Scientist: The binder covers a patch of helix, strand and loop on a DUF2288 domain-containing protein from Burkholderiaceae, where hydrophobic and charged residues lie close together.

The target sequence is: MALTVVPSPHAMSSNTPPSASHSPLYLNLLGETAKIDWCDLERFFAQGKLLSVARDLDLVSVAEAIASDDKEQVTRWLSAGHVERMQAGTAQDYATRNPELWAVVVSPWVCVQARS

The starting 74-residue minibinder is: SKEEELEELIKEYEPYFKKREKEIKILKEEEKLYKRAGAPEEKIRKVSSKISDKEKIRKMYMMLFKRDVKKILQ

Colleague: All structures and outcomes here are computed, with variants compared by prediction rather than measurement. Each variant is made from the best design so far, called the parent.

Scientist: The binder's Met60, in its second helix, rests against target Ala103 and Val105. Does isoleucine in place of Met60 give better affinity?

Colleague: No, predicted affinity is poorer, so methionine stays. No reliable bound arrangement emerges, though I suspect the shorter, branched side chain fits this spot less well.

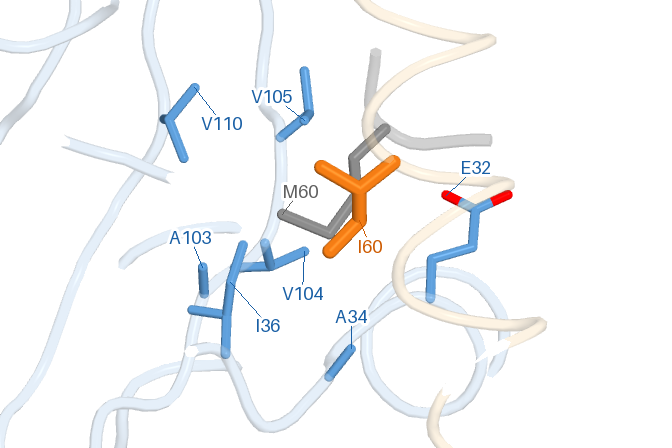
Isoleucine (orange) in place of binder Met60 (gray), with target residues including Ala103, Val105 and Val110 in blue. Throughout, dashed lines are the polar contacts of just the one model drawn; only those that persist from model to model count as bonds in the text.

Scientist: Binder Tyr16 touches and hydrogen-bonds to target Arg43, while binder Asp68 forms a salt bridge with target Lys49. How does phenylalanine in place of Tyr16, with lysine in place of Asp68, compare?

Colleague: It is predicted to fall short of the parent, and its placement is uncertain. Losing the hydroxyl or facing one lysine with another could hurt, but the changes cannot be separated.

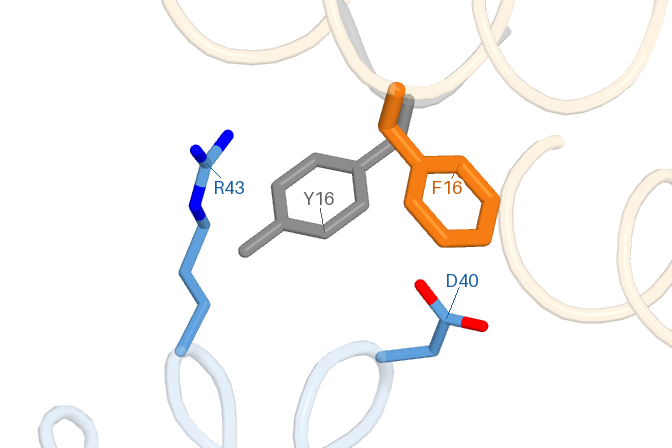
Phenylalanine in place of binder Tyr16, with target Asp40 and Arg43.

Scientist: Gain, loss or no change from leucine in place of Tyr16, that same first-helix neighbour of target Arg43?

Colleague: A predicted gain, and this becomes the parent. Leucine gives up the hydrogen bond but lies against both Arg43 and Phe44 of the target, suggesting that hydrophobic fit matters more here.

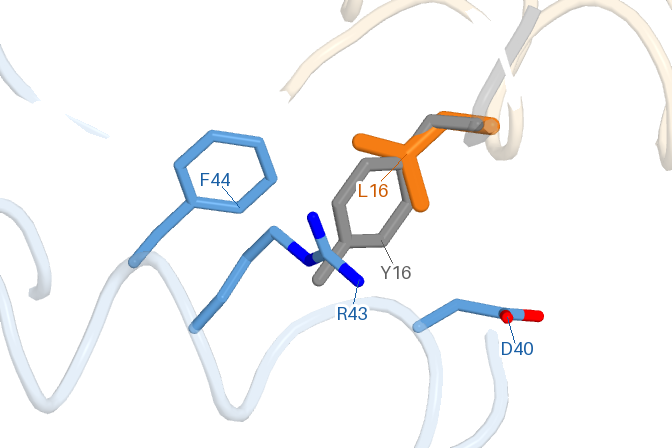
Leucine in place of binder Tyr16, with target Asp40, Arg43 and Phe44.

Scientist: Binder Glu12 hydrogen-bonds to target Arg43 and Gln47. Binder Lys56 bonds to the target backbone at Gly31 and Thr33, and touches Gly31 and Ala34. Does aspartate in place of Glu12, with phenylalanine in place of Lys56, improve affinity?

Colleague: No, modelled affinity is far poorer, with no dependable complex. Aspartate has less reach and phenylalanine's ring cannot donate those hydrogen bonds, so either could be responsible.

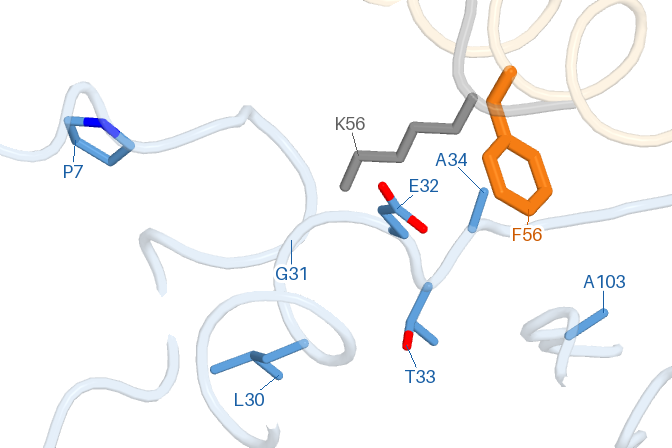
Phenylalanine in place of binder Lys56, with target Gly31, Thr33 and Ala34.

Scientist: Binder Leu64 nestles among target Phe44, Val105 and Val110. How does valine in place of Leu64 compare with the parent?

Colleague: It falls short in the predictions. Valine touches target Phe44 and Lys49 but loses both target valines, probably because it is too short.

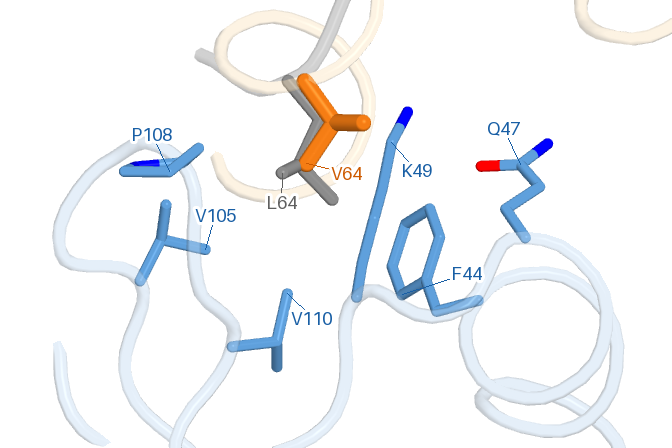
Valine in place of binder Leu64, with target Phe44, Lys49, Val105 and Val110.

Scientist: Binder Met63 leans on target Val105. Gain, loss or no change from asparagine in place of Met63?

Colleague: A large computed loss. The binder cannot be placed with confidence, but a short polar amide is plausibly a poor partner for valine.

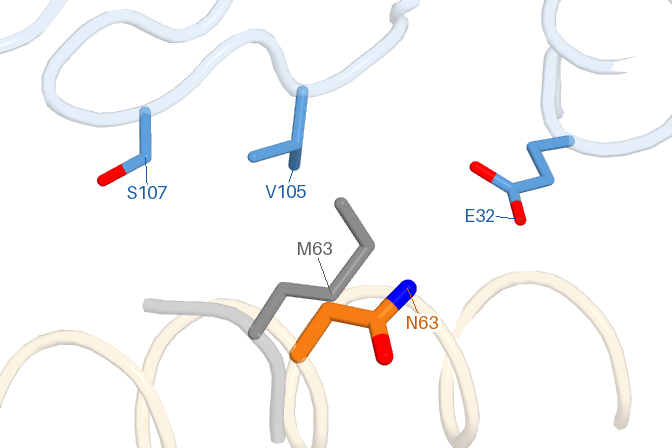
Asparagine in place of binder Met63, with target Glu32, Val105 and Ser107.

Scientist: Binder Lys59 lies against target Glu32 and forms a salt bridge with it. Does arginine in place of Lys59 give better affinity?

Colleague: Yes, better predicted affinity, and arginine is carried forward. The bridge persists, and binder Lys56 now touches that glutamate too. Arginine's broad charged group may engage the carboxylate more comfortably.

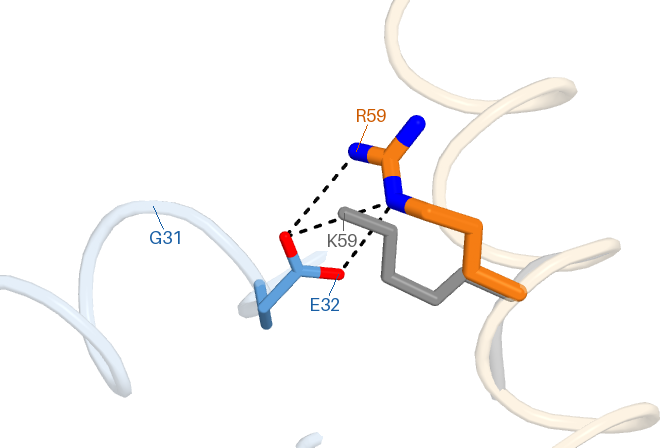
Arginine in place of binder Lys59, with target Gly31 and Glu32.

Scientist: How does leucine in place of Arg59, the partner of target Glu32, compare with this new parent?

Colleague: It is predicted to fall far short. Leucine touches the glutamate without pairing with its charge, while binder Lys56 loses its contact there and its hydrogen bond to target Gly31. The positive charge seems to help secure this region.

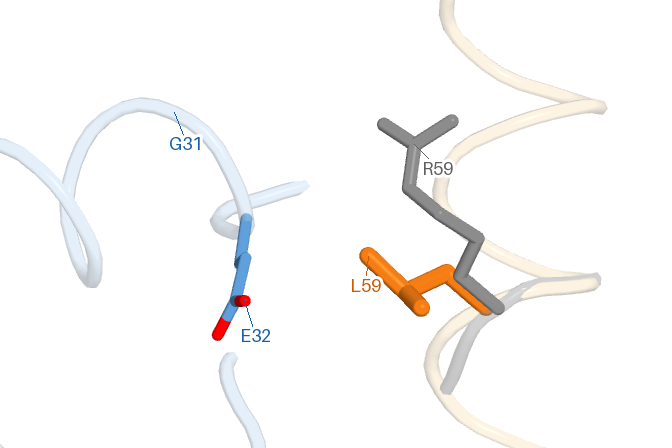
Leucine in place of binder Arg59, with target Gly31 and Glu32.

Scientist: Gain, loss or no change from glutamine in place of Leu64, which meets target Phe44, Val105 and Val110?

Colleague: A large predicted loss, without a trustworthy bound structure. Burying an amide among those hydrophobic side chains probably costs hydrogen bonds to water that they cannot replace.

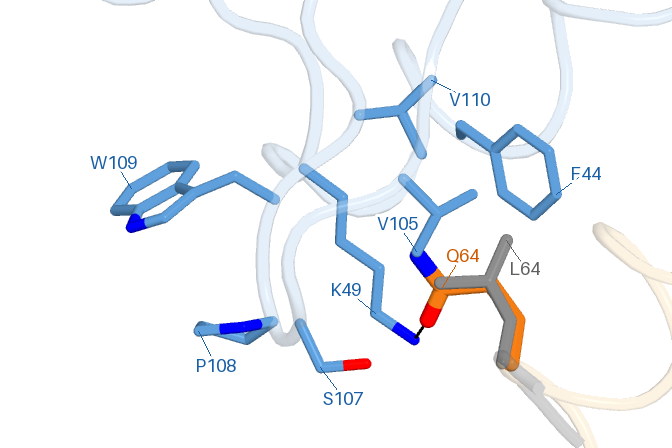
Glutamine in place of binder Leu64, with target Phe44, Val105 and Val110.

Scientist: Binder Leu16 sits against target Arg43 and Phe44. Does glutamate in place of Leu16 improve affinity?

Colleague: No, computed affinity is far poorer. Glutamate touches target Arg43 and forms a salt bridge with it, and binder Met60 picks up target Ala34. However, the glutamate loses target Phe44 and lies near the target's negative Asp40, which likely outweighs those additions.

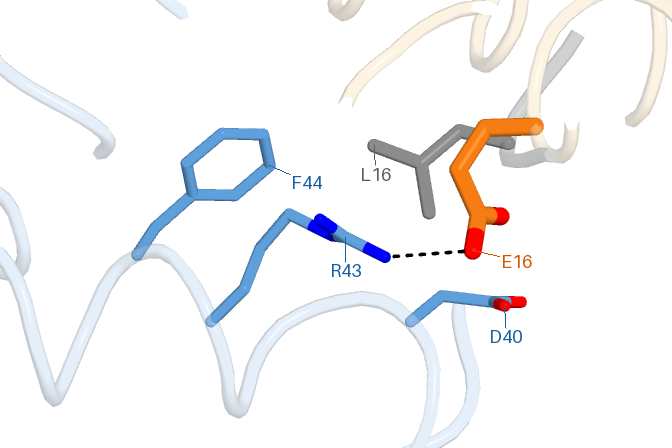
Glutamate in place of binder Leu16, with target Asp40, Arg43 and Phe44.

Scientist: I would like to know how methionine in place of Arg59, opposite target Glu32, compares with the parent.

Colleague: Its expected affinity falls far short. Methionine finds no lasting target contact, and binder Lys56 no longer nestles against target Gly31 and Glu32. Length without charge appears insufficient.

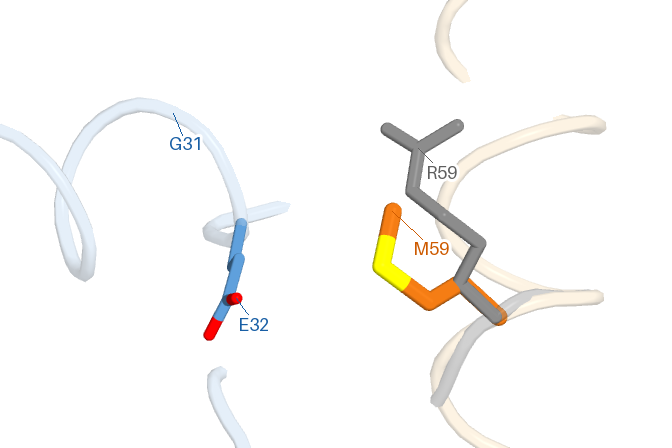
Methionine in place of binder Arg59, with target Gly31 and Glu32.

Scientist: Binder Lys56 grips the target from Gly31 to Ala34, while binder Tyr61 touches target Phe44 and hydrogen-bonds to the backbone of target Asp40. Gain, loss or no change from arginine in place of Lys56 plus histidine in place of Tyr61?

Colleague: A predicted loss. Histidine keeps tyrosine's contacts and also leans on target Asp40, but arginine retains only target Ala34. Binder Arg59 settles against target Glu32, while binder Arg67 leaves target Ser107. The lysine's lost backbone bonds are a plausible cause, though neither change is isolated.

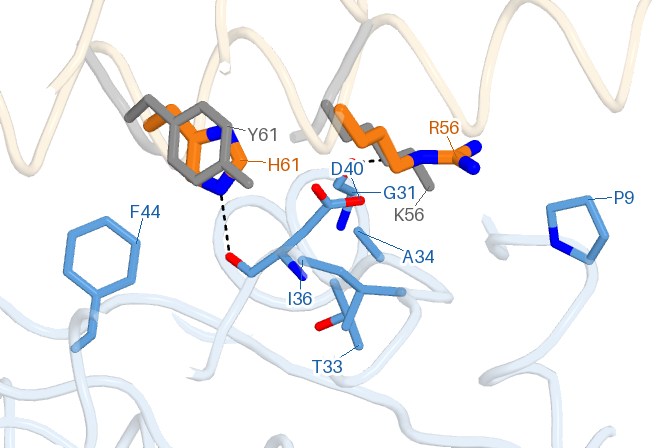
Arginine in place of binder Lys56 and histidine in place of binder Tyr61, with target Gly31, Thr33, Ala34, Asp40 and Phe44.

Scientist: Does isoleucine in place of Met63, which touches target Val105, give better affinity?

Colleague: Yes, modelled affinity is better, making this the parent. Isoleucine keeps that contact, and binder Asp53 gains a hydrogen bond to the backbone of target Lys35. Binder Met60 trades target Ala103 for Val110, and binder Arg67 eases off target Ser107. A stiffer hydrophobic side chain may seat the helix better.

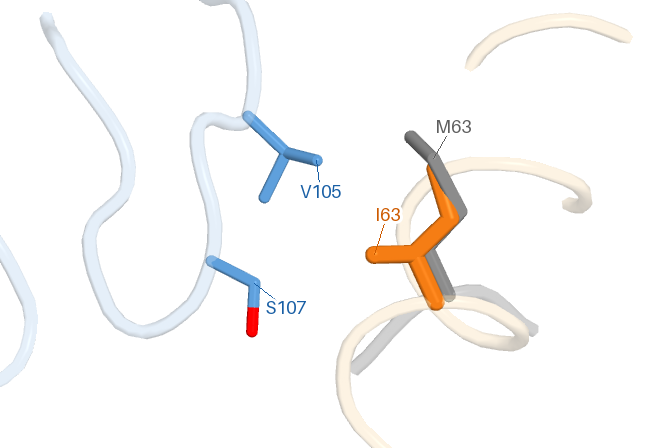
Isoleucine in place of binder Met63, with target Val105 and Ser107.

Scientist: Binder Arg20 and Arg59 form salt bridges with target Asp40 and Glu32, respectively. How does leucine in place of Arg20, with glycine in place of Arg59, compare?

Colleague: It is predicted to fall far short. Neither new residue holds the target, and binder Met60 shifts from target Val110 back to Ala103. Either lost bridge could contribute, and glycine may also loosen the helix.

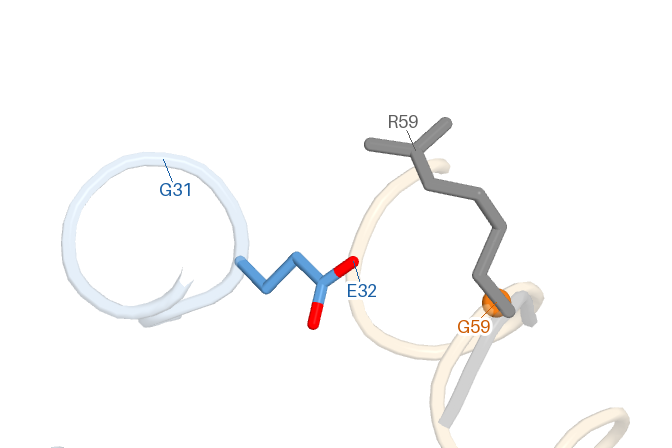
Glycine in place of binder Arg59, with target Gly31 and Glu32.

Scientist: Binder Glu12 hydrogen-bonds to target Gln47 and, through its own backbone, to target Arg43. Gain, loss or no change from glutamine in place of Glu12?

Colleague: Essentially no change in predicted affinity, so the parent stays. The backbone bond survives while the bond to target Gln47 goes, suggesting that the latter adds little.

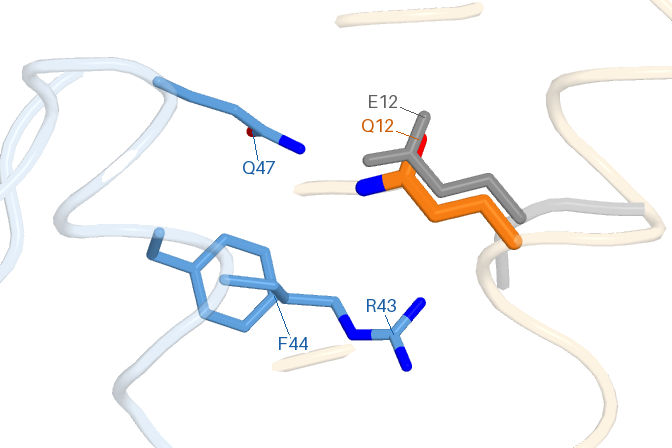
Glutamine in place of binder Glu12, with target Arg43, Phe44 and Gln47.

Scientist: Binder Ile26 has no consistent target contact, and binder Arg67 only grazes target Ser107. Does glutamate in place of Ile26, with histidine in place of Arg67, improve affinity?

Colleague: Yes, predicted affinity is better, and both are kept. Histidine hydrogen-bonds to target Ser107 and rests on target Pro108, while glutamate has no regular partner on the target. The ring's fit to this loop may explain the gain, but neither change can be credited alone.

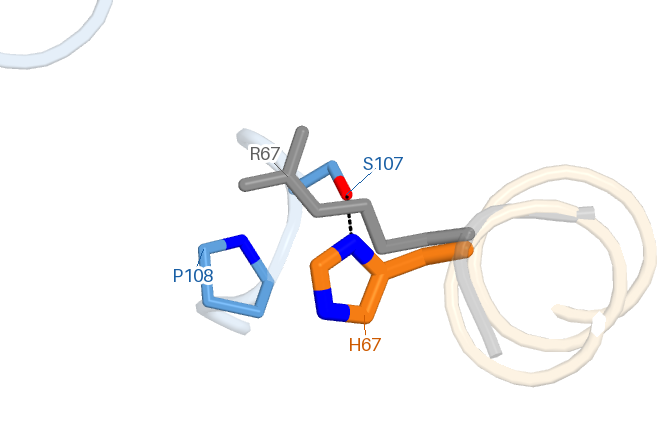
Histidine in place of binder Arg67, with target Ser107 and Pro108.

Scientist: Which design ranks best overall?

Colleague: The one carrying Leu16, Glu26, Arg59, Ile63 and His67. Its predicted affinity is far better than the starting design's, and its interface is modelled with confidence.

Its sequence is: SKEEELEELIKEYEPLFKKREKEIKELKEEEKLYKRAGAPEEKIRKVSSKISDKEKIRRMYMILFKHDVKKILQ

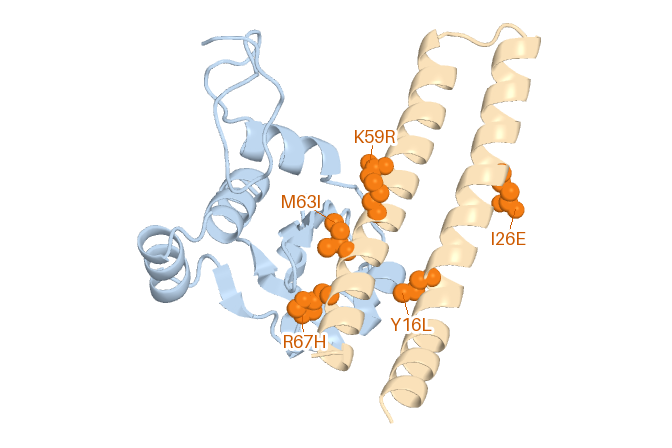
The whole final complex, with the target pale blue, the binder pale orange and side chains that differ from the start as orange spheres.

Scientist: What does this target want from a binder?

Colleague: The predictions favor a well-fitted hydrophobic centre, with binder Leu16, Met60, Ile63 and Leu64 covering target Phe44, Val105 and Val110. Beside it they favor a positive charge at binder position 59, preferably arginine, facing target Glu32.

Other contacts look useful, though no variant isolates them: binder Lys56 and Tyr61 bonding to the target backbone, binder Lys19 and Arg20 pairing with target Asp40, binder Asp68 pairing with target Lys49, and binder His67 meeting the target's Ser107 loop. Binder position 12 accepts glutamate or glutamine.

On the binder, the predictions favor avoiding polar amides at 63 and 64, a negative charge at 16 and uncharged residues at 59. Shape matters too: isoleucine suits 63 but not 60, and valine appears too short for 64.